Target, the YXWGXW repeat-containing protein from Chitinophagaceae: MKQWINAAWMACLLCLFMSFADAQRIRVKVRPVRPTVVVKQTPSPGVGHVWIDEDWEPRGQAYGWKGGYWATPPRKGAIYVKGHWAKTRYGWEWVPGHWR

Starting nanobody binder, numbered sequentially along the chain: QVQLVESGGGSVQAGGSLRLSCAASGRGASELARAWFRQAPGKERENVAVINPNGQATYYAESVKGRFTISRDNAKNTVYLQMNSLKPEDTAVYYCAADRFIGPDLTSPSYYQYWGQGTQVTVSS

Co-folded model of the target and the binder:
């Protein structure tokens, strides 16, 4: 009886895990070119905010551009580590920025 | 699920102005990039303008630069297209589109996930 409840939870977790993993990994043969948008950087909203002019997120088998925004620090003293393109033997993947 | 509804279309004389609105509803609508496309009779749908989620990055097709302005009001989940100095060549059905991102090929209709039904703009001589 109790194993049926645990199996349902395990199946839900596996579905979430599969969706999460798939969304985080693509490699492209050529790094995408930044779209030809005109960007107006506004003044900083506060101390510790970082202007992100390049960010990418997987969209199907390609990347979508996310630039032109202020990133809010999650706490005082947090330091932002910029995202970058990493070269692998199968192509390029975007490594997102994060706070340390 | 995001839904888009255009309004503000109509008939105007050449040299006139119109303002189109695209109201969005649904969770996450304020986080979407928005675009205007148009389709004239017998022509393919073409990009007119693009704006990113916070309104700070824009693109305009060459044919409308200096005449059209895209803007957004995220408190109302609404994007606008101010169209000035209208020409008969601007006659088309105008569509609002949205996607989570601005892609490398921002002018391609196939990149956008959400679409409105369109609003007719007619510019007479």
């Amino acid at each position: 009886m109790k194993q049926w409840i645990n199996a349902a939870w395990m199946a839900c977790l596996l579905c979430l895990f599969m969706s999460f993993a798939d969304a985080q990994r693509i490699r492209v043969k050529v790094r995408p070119v930044r779209p030809t948008v005109v960007v107006k950087q506004t003044p900083s909203p506060g101390v510790g905010h970082v202007w992100i002019d390049e960010d990418w997120e997987p969209r199907g088998q390609a990347y979508g551009w996310k630039g032109g925004y202020w990133a809010t620090p999650p706490r005082k003293g947090a330091i932002y580590v910029k995202g970058h393109w990493a070269k692998t033997r199968y192509g390029w993947e975007w490594v997102p920025g994060h706070w340390r | 699920q995001v839904q888009l509804v255009e309004s503000g279309g109509g008939s105007v004389q050449a040299g006139g102005s119109l303002r189109l609105s695209c109201a969005a509803s649904g969770r996450g609508a304020s986080e979407l990039a928005r675009a205007w496309f148009r389709q004239a009779p017998g022509k393919e749908r073409e990009n007119v303008a693009v704006i990113n989620p916070n309104g700070q990055a824009t693109y305009y097709a060459e044919s409308v630069k200096g005449r059209f302005t895209i803007s957004r009001d995220n408190a109302k989940n609404t994007v606008y297209l101010q169209m000035n100095s209208l020409k008969p060549e601007d006659t088309a059905v105008y569509y609002c589109a949205a996607d989570r991102f601005i892609g490398p090929d921002l002018t391609s209709p196939s990149y956008y996930q959400y679409w409105g039904q369109g609003t007719q703009v007619t510019v007479s001589s």

All structures and changes in binding described here are computed by a model, not measured.

## Round 1

The binder's CDR3 receives two edits, Phe101 to Lys and Ile102 to Met. The variant's engagement with the target likely fades sharply, and the starting design remains the parent sequence.

In the parent, Phe101 lies against target Glu57, Arg59, Gly64 and Lys66. Ile102 rests on target Pro35, Val37 and Trp65 and forms a backbone hydrogen bond with Trp65. The variant cannot be placed reliably. Lysine may be repelled by the nearby positive charges, or flexible methionine may fit less well than isoleucine, but the effects cannot be separated.

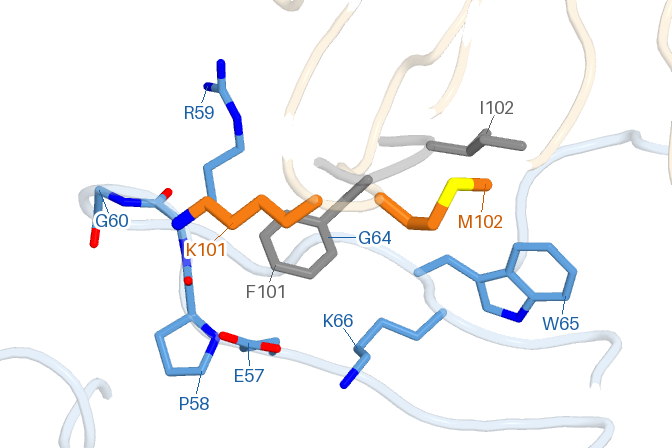
Phe101 to Lys and Ile102 to Met are overlaid on the parent's pose, with old side chains in gray, new ones in orange, and target residues including Glu57, Arg59, Trp65 and Lys66 in blue. In every panel, a dashed line is a polar contact in that particular model; only those that persist from model to model count as bonds in the text.

## Round 2

The edit is Asn54 to Thr, in CDR2. Predicted affinity is essentially maintained, and the parent sequence is kept.

Both asparagine and threonine form a hydrogen bond to the backbone of target Gly68. This contact appears to accept more than one small polar residue.

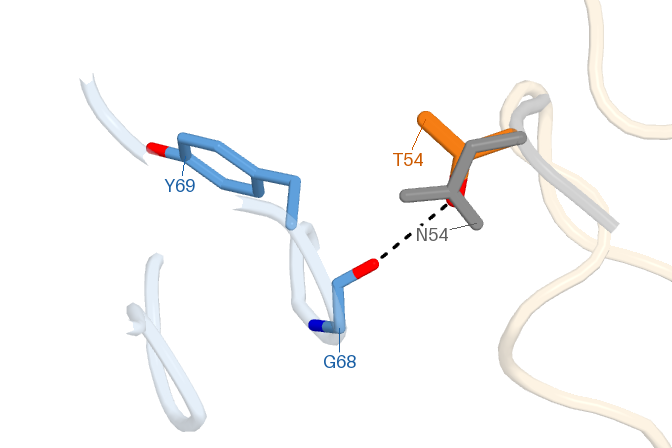
Asn54 to Thr is shown beside target Gly68 and Tyr69.

## Round 3

The edit is Ala57 to Leu, in CDR2. In silico, affinity declines steeply relative to the parent sequence, and the edit is dropped.

The alanine's methyl group sits against target Val37, Val39 and Trp65. Leucine matches the hydrophobic character of these neighbors, yet the model finds no dependable binding mode. The likely inference is that the site has too little room for it.

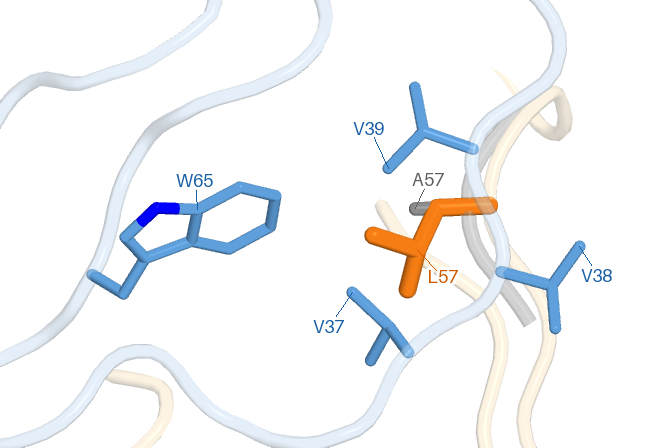
Ala57 to Leu is overlaid on the parent's pose, among target Val37, Val38, Val39 and Trp65.

## Round 4

Gln56 to Asp in CDR2 is paired with Pro104 to Trp in CDR3. Engagement with the target likely weakens greatly, so neither edit is kept.

Gln56 pairs its backbone with that of target Lys40, hydrogen-bonds to Thr42, and leans on Thr42 and Trp51. Pro104 only grazes target Pro32, Val33, Pro35 and Tyr63. The variant's position on the target is uncertain. Aspartate may be too short to replace glutamine, while tryptophan adds bulk and removes proline's restraint on the loop. Either could be responsible.

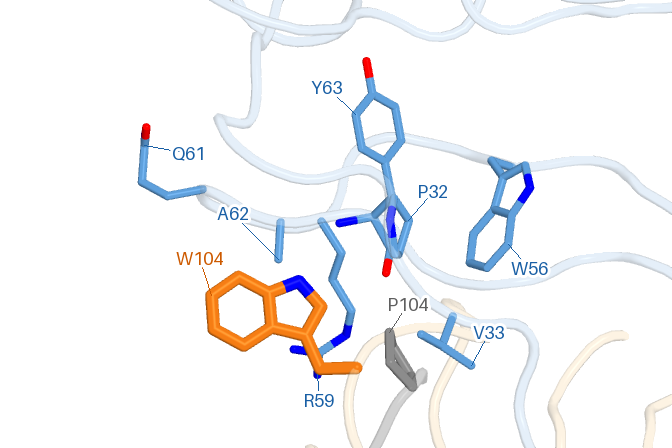
Pro104 to Trp is overlaid on the parent's pose, near target Pro32, Val33 and Tyr63.

## Round 5

The edits are Thr58 to Ser in CDR2 and Tyr112 to Phe in CDR3. Predicted affinity decreases, and the parent sequence stands.

Thr58 forms a backbone hydrogen bond with target Val38, whereas Tyr112 has no consistent contact with the target. Both edits are conservative, but the complex is no longer modelled with confidence. Branched threonine may hold an extended backbone better than serine does, although an indirect effect of Phe112 cannot be excluded.

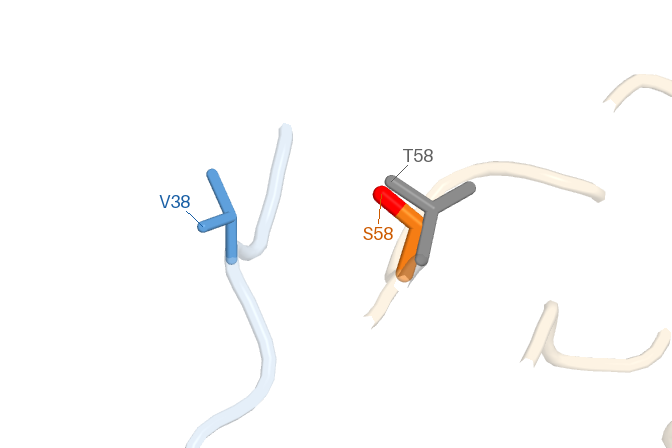
Thr58 to Ser is shown next to target Val38.

## Round 6

This round combines Gln56 to Phe with Phe101 to Trp. Computed affinity falls below that of the parent sequence, and both edits are discarded.

No reliable pose emerges. Phenylalanine cannot reproduce the side-chain hydrogen bonding of glutamine, which reaches target Thr42, and tryptophan puts a larger ring beside target Glu57, Arg59, Gly64 and Lys66. Lost polarity and crowding are both plausible causes.

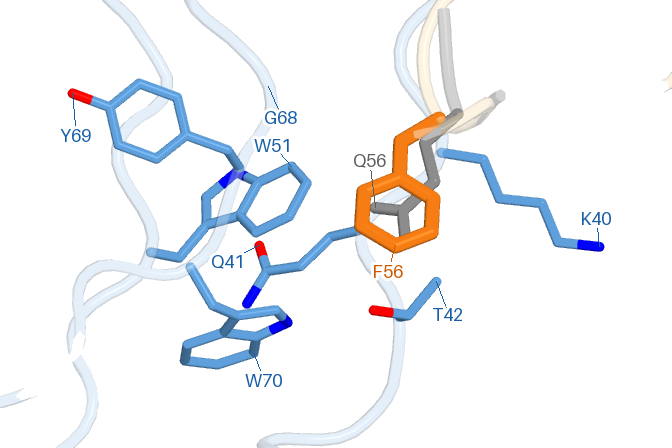
Gln56 to Phe is shown with target residues including Lys40, Thr42 and Trp51.

## Round 7

The edit is Asn54 to Ser. Engagement with the target likely intensifies, and this variant becomes the parent sequence.

Serine keeps the hydrogen bond to the backbone of target Gly68. Since asparagine and threonine also make it, the contacts alone do not explain the gain. The smallest of the three side chains may simply fit most easily against the target's main chain.

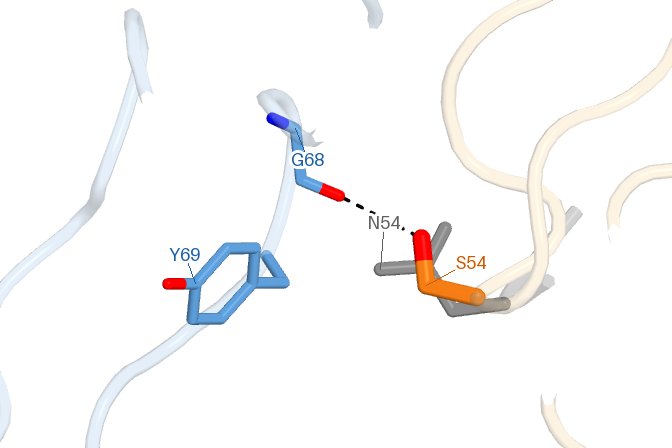
Asn54 to Ser is shown beside target Gly68 and Tyr69.

## Round 8

The edit is Phe101 to Leu. Predicted affinity increases, and Leu101 joins Ser54 in the parent sequence.

Leucine touches the same target residues as phenylalanine: Glu57, Arg59, Gly64 and Lys66. Elsewhere, binder Ser54 comes to rest against target Tyr69. An aromatic ring therefore seems unnecessary at position 101, and a smaller residue may let the binder settle more comfortably on this largely charged patch.

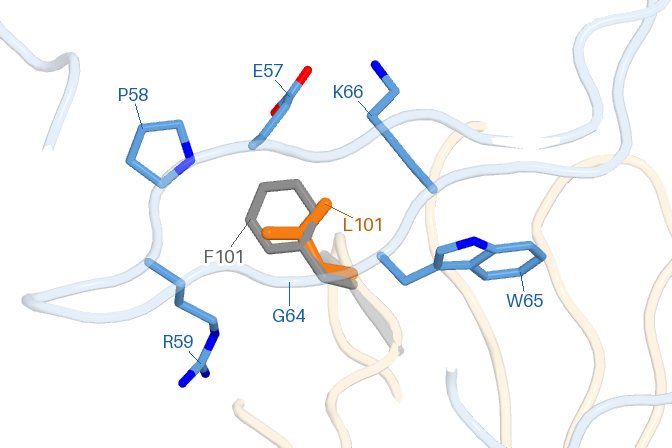
Phe101 to Leu is shown with target residues including Glu57, Arg59, Gly64 and Lys66.

## Round 9

The edit is Arg100 to His, in CDR3. In silico, affinity declines relative to the parent sequence, which retains its arginine.

Arg100 forms a salt bridge with target Glu57, whereas histidine only brushes that residue. Histidine is shorter and mostly uncharged at neutral pH, so the decline probably reflects the missing ion pair.

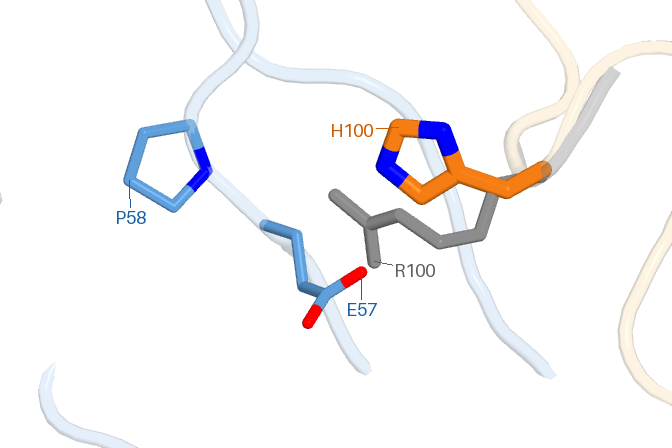
Arg100 to His is shown near target Glu57 and Pro58.

## Round 10

CDR3 receives Arg100 to His, Asp105 to Gly and Leu106 to Phe. Engagement with the target likely fades, and the set is not adopted.

The salt bridge to target Glu57 is again absent. Position 105 has no lasting target contact with either residue, and Phe106 meets target Pro35 as leucine does. Binder Tyr59 loses contact with target Val37, and binder Ile102 no longer rests against target Trp65. Because His100 is unfavorable alone, the result says little about the other two edits.

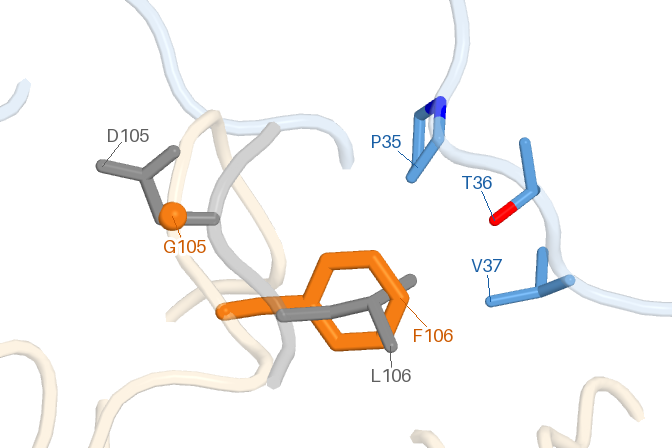
Leu106 to Phe and Asp105 to Gly are shown with target Pro35, Thr36 and Val37.

## Round 11

The edit is Ile102 to Pro. Predicted affinity decreases markedly, and the parent sequence is unchanged.

Isoleucine provides both hydrophobic contact with target Pro35, Val37 and Trp65 and a backbone hydrogen bond to Trp65. Proline lacks an amide hydrogen and restricts the main chain, so it may disrupt both roles. The model cannot settle on a pose for this variant.

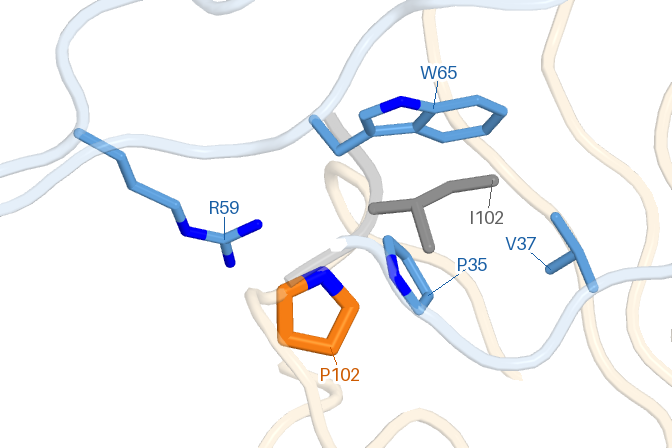
Ile102 to Pro is shown with target Pro35, Val37, Arg59 and Trp65.

## Round 12

Arg100 to His is paired with Leu106 to Phe. Computed affinity is lower than that of the parent sequence, and the pair is set aside.

Phe106 extends leucine's contact with target Pro35 to include Val37, while binder Tyr59 loses its own contact with Val37. His100 again makes only glancing contact with target Glu57. Any benefit from the ring appears insufficient to offset the lost salt bridge.

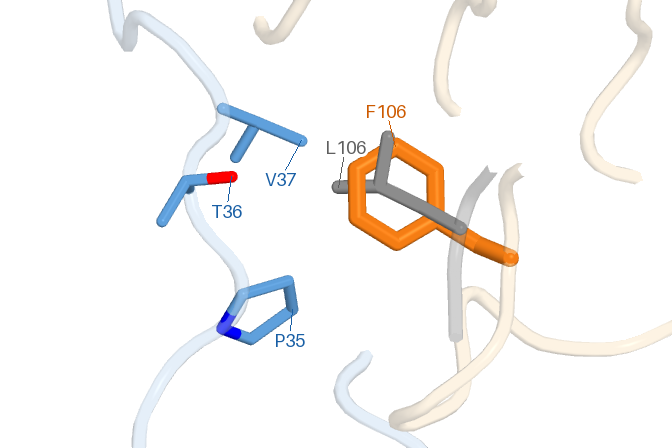
Leu106 to Phe is shown against target Pro35, Thr36 and Val37.

## Round 13

The edits are Pro53 to Ser in CDR2, with Leu101 to Gly and Leu106 to Phe in CDR3. Engagement with the target likely strengthens, and all three enter the parent sequence.

Gly101 trades leucine's side-chain contacts for a backbone hydrogen bond to target Glu57. Binder Asp99 and Arg100 gain close contact with their salt-bridge partners, target Arg59 and Glu57 respectively. Phe106 spans target Pro35 and Val37, while position 53 still has no regular target contact. In exchange, binder Ala57 and Tyr59 lose touch with target Val37, and binder Ile102 no longer rests against target Trp65.

Removing the side chain at 101 may let the loop approach the charged patch more closely, but no edit can be credited individually.

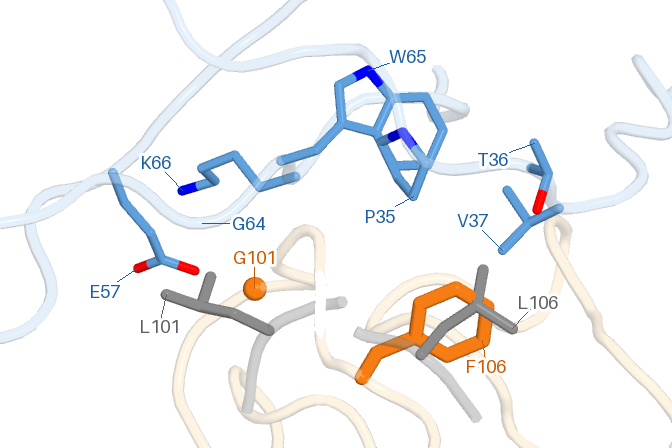
Leu101 to Gly and Leu106 to Phe are shown with target residues including Pro35, Val37, Glu57 and Lys66.

## Round 14

Glu31 to Leu in CDR1 accompanies Gly103 to Asp and Ser110 to Tyr in CDR3. Predicted affinity decreases, so none is carried forward.

Gly103 only skims target Pro35, Tyr63 and Gly64, whereas Asp103 lies against target Arg59 and forms a salt bridge with it. Binder Ile102 regains side-chain contact with target Trp65, and binder Phe106 reaches target Thr36. However, binder Gly101 loses its hydrogen bond to target Glu57, and the faint contacts of binder Glu31 with target Glu57 and binder Ser110 with target Arg59 disappear. A shift in the loop may outweigh the new ion pair, though the responsible edit is unknown.

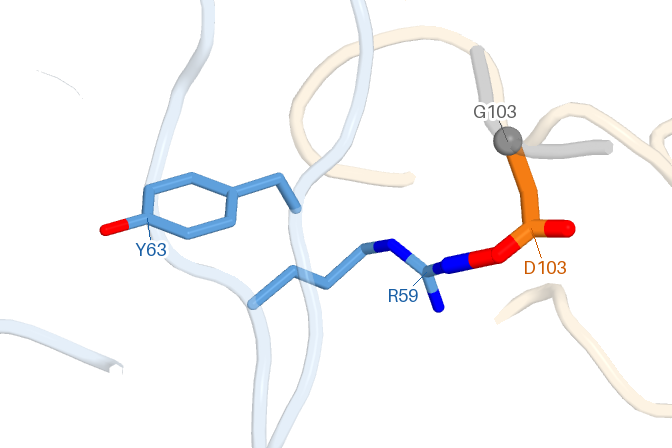
Gly103 to Asp is shown near target Arg59 and Tyr63.

## Round 15

The edits are Asn52 to Ser in CDR2 and Asp105 to Gly in CDR3. In silico, affinity improves over the parent sequence, and both are carried forward.

Asn52 hydrogen-bonds to the backbone of target Gly67 and Gly68, but neither Ser52 nor Gly105 holds a persistent target contact. Binder Ala57 shifts from target Val39 to Val37, and binder Pro104 settles against target Pro32. Binder Gln56 stops leaning on target Thr42 while keeping its hydrogen bond, and binder Phe106 leaves target Val37. These exchanges do not clearly explain the gain, which may arise from loop conformation.

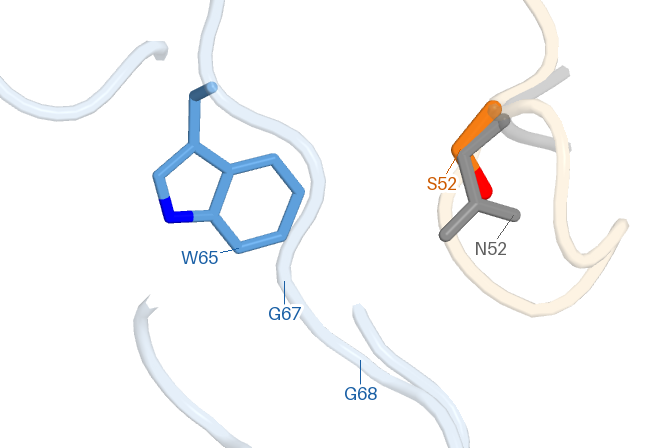
Asn52 to Ser is shown beside target Trp65, Gly67 and Gly68.

## Round 16

CDR3 receives Gly101 to Arg, Ile102 to Thr and Ser110 to Asp. Engagement with the target likely drops severely, and the parent sequence is retained.

The variant has no trustworthy pose. Arginine puts bulk and positive charge where glycine's backbone meets target Glu57, close to target Arg59. Threonine brings a hydroxyl to the hydrophobic surface of target Pro35 and Val37. Either could be costly, and the contribution of position 110, previously at the fringe of target Arg59, is unresolved.

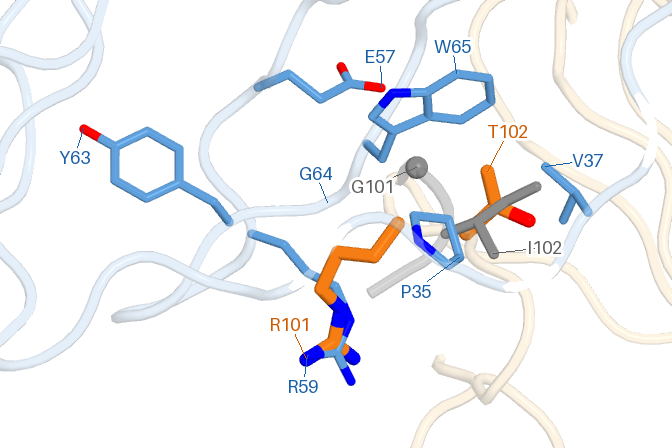
Gly101 to Arg and Ile102 to Thr are overlaid on the parent's pose, with target residues including Pro35, Val37, Glu57 and Arg59.

## Round 17

The edit is Ile102 to Phe. Predicted affinity decreases greatly, and isoleucine stays.

Phenylalanine preserves the contacts with target Pro35 and Val37 and the backbone bond to Trp65, and it also lies against Trp65. Around it, however, binder Ala57, Pro104 and Phe106 lose contact with target Val37, Pro32 and Pro35, respectively. The larger ring may prop the surfaces apart, gaining contact locally at its neighbors' expense.

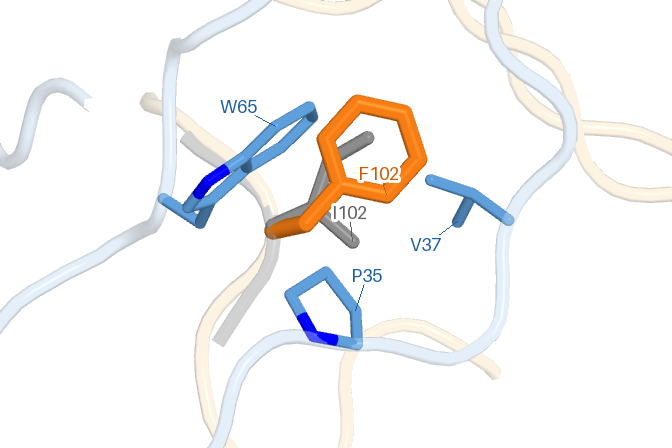
Ile102 to Phe is shown among target Pro35, Val37 and Trp65.

## Round 18

The edits are Gln56 to Leu, Thr58 to Tyr and Asp99 to Trp. Computed affinity falls far below that of the parent sequence, and all three are rejected.

The backbone bonds to target Lys40 and Val38 survive. Leu56 touches target Thr42 and Trp51 but loses the hydrogen bond to Thr42, and Tyr58 adds contact with target Val38. Trp99 still lies against target Arg59 but cannot form a salt bridge. Binder Arg100 also loses its salt bridge to target Glu57, and binder Ala57 and Pro104 disengage from target Val37 and Pro32. Added nonpolar surface seems a poor substitute for these interactions.

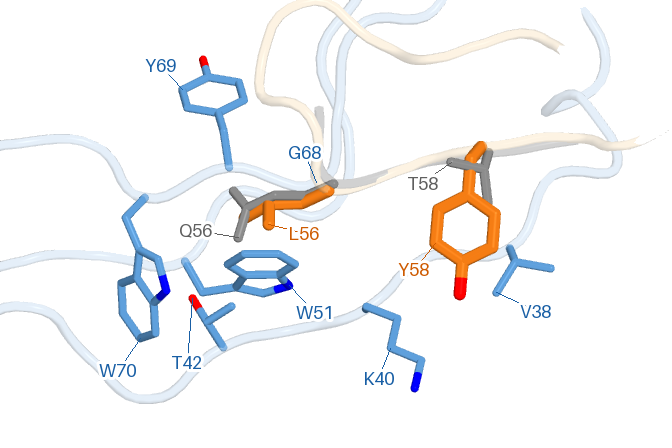
Gln56 to Leu and Thr58 to Tyr are shown with target residues including Val38, Lys40, Thr42 and Trp51.

## Round 19

The edit is Ala57 to Val. Engagement with the target likely fades substantially, and alanine is kept.

Valine retains alanine's contacts with target Val37 and Trp65 and adds Val39, but binder Ile102 loses its contact with Val37. Together with the leucine result, this suggests a tight site in which even modest extra bulk displaces neighboring contacts.

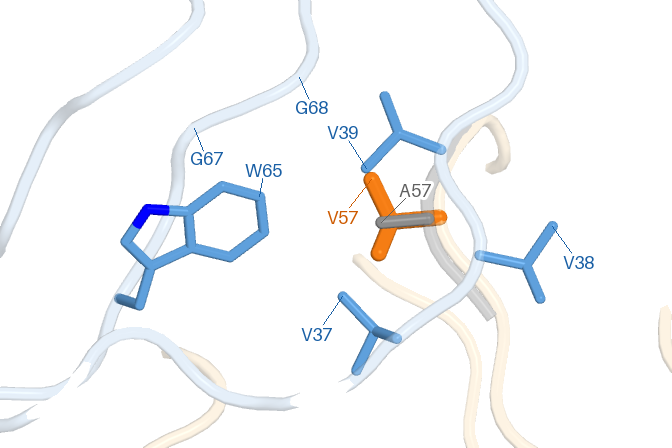
Ala57 to Val is shown with target residues including Val37, Val39 and Trp65.

## The resulting design

The best design overall comes from round 15. It differs from the start by Asn52 to Ser, Pro53 to Ser, Asn54 to Ser, Phe101 to Gly, Asp105 to Gly and Leu106 to Phe. Its predicted binding is far better than that of the starting design, and its interface is modelled with confidence.

Final sequence: QVQLVESGGGSVQAGGSLRLSCAASGRGASELARAWFRQAPGKERENVAVISSSGQATYYAESVKGRFTISRDNAKNTVYLQMNSLKPEDTAVYYCAADRGIGPGFTSPSYYQYWGQGTQVTVSS

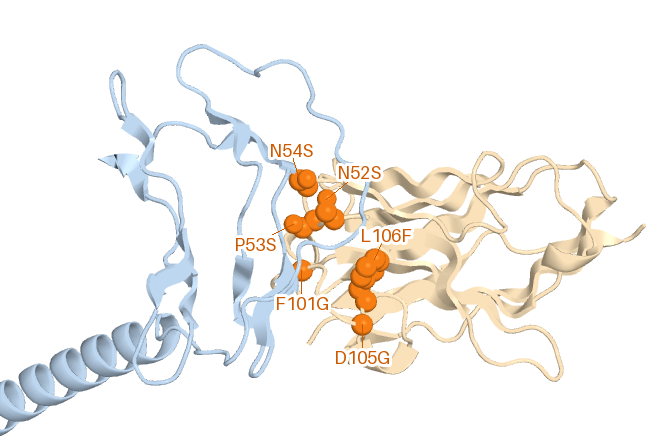
The whole final complex is shown with the target in pale blue, the binder in pale orange, and side chains that differ from the start as orange spheres.

The predictions favor a binder that meets this target's main chain closely through CDR2 and CDR3. Binder Gln56, Thr58 and Ile102 pair their backbones with target Lys40, Val38 and Trp65. A small polar residue at binder position 54, preferably serine, bonds to the backbone of target Gly68, while Gln56 also supplies a polar contact to target Thr42 and rests on Trp51.

On the charged patch, the predictions favor binder Asp99 opposite target Arg59 and binder Arg100 opposite target Glu57, supported by binder Tyr111 against Arg59. Position 101 appears to suit less bulk: leucine outperforms phenylalanine, and glycine features in the best design, although it is not tested alone.

On the hydrophobic surface, fit seems to matter more than size. Alanine is favored at binder position 57, against target Val37 and Trp65, and isoleucine at 102, against target Pro35 and Val37. Binder Pro104 and Phe106 cover target Pro32 and Pro35 alongside them. The predictions argue against enlarging position 57, placing proline or phenylalanine at 102, and giving up the salt bridges, even where an edit adds contacts of its own.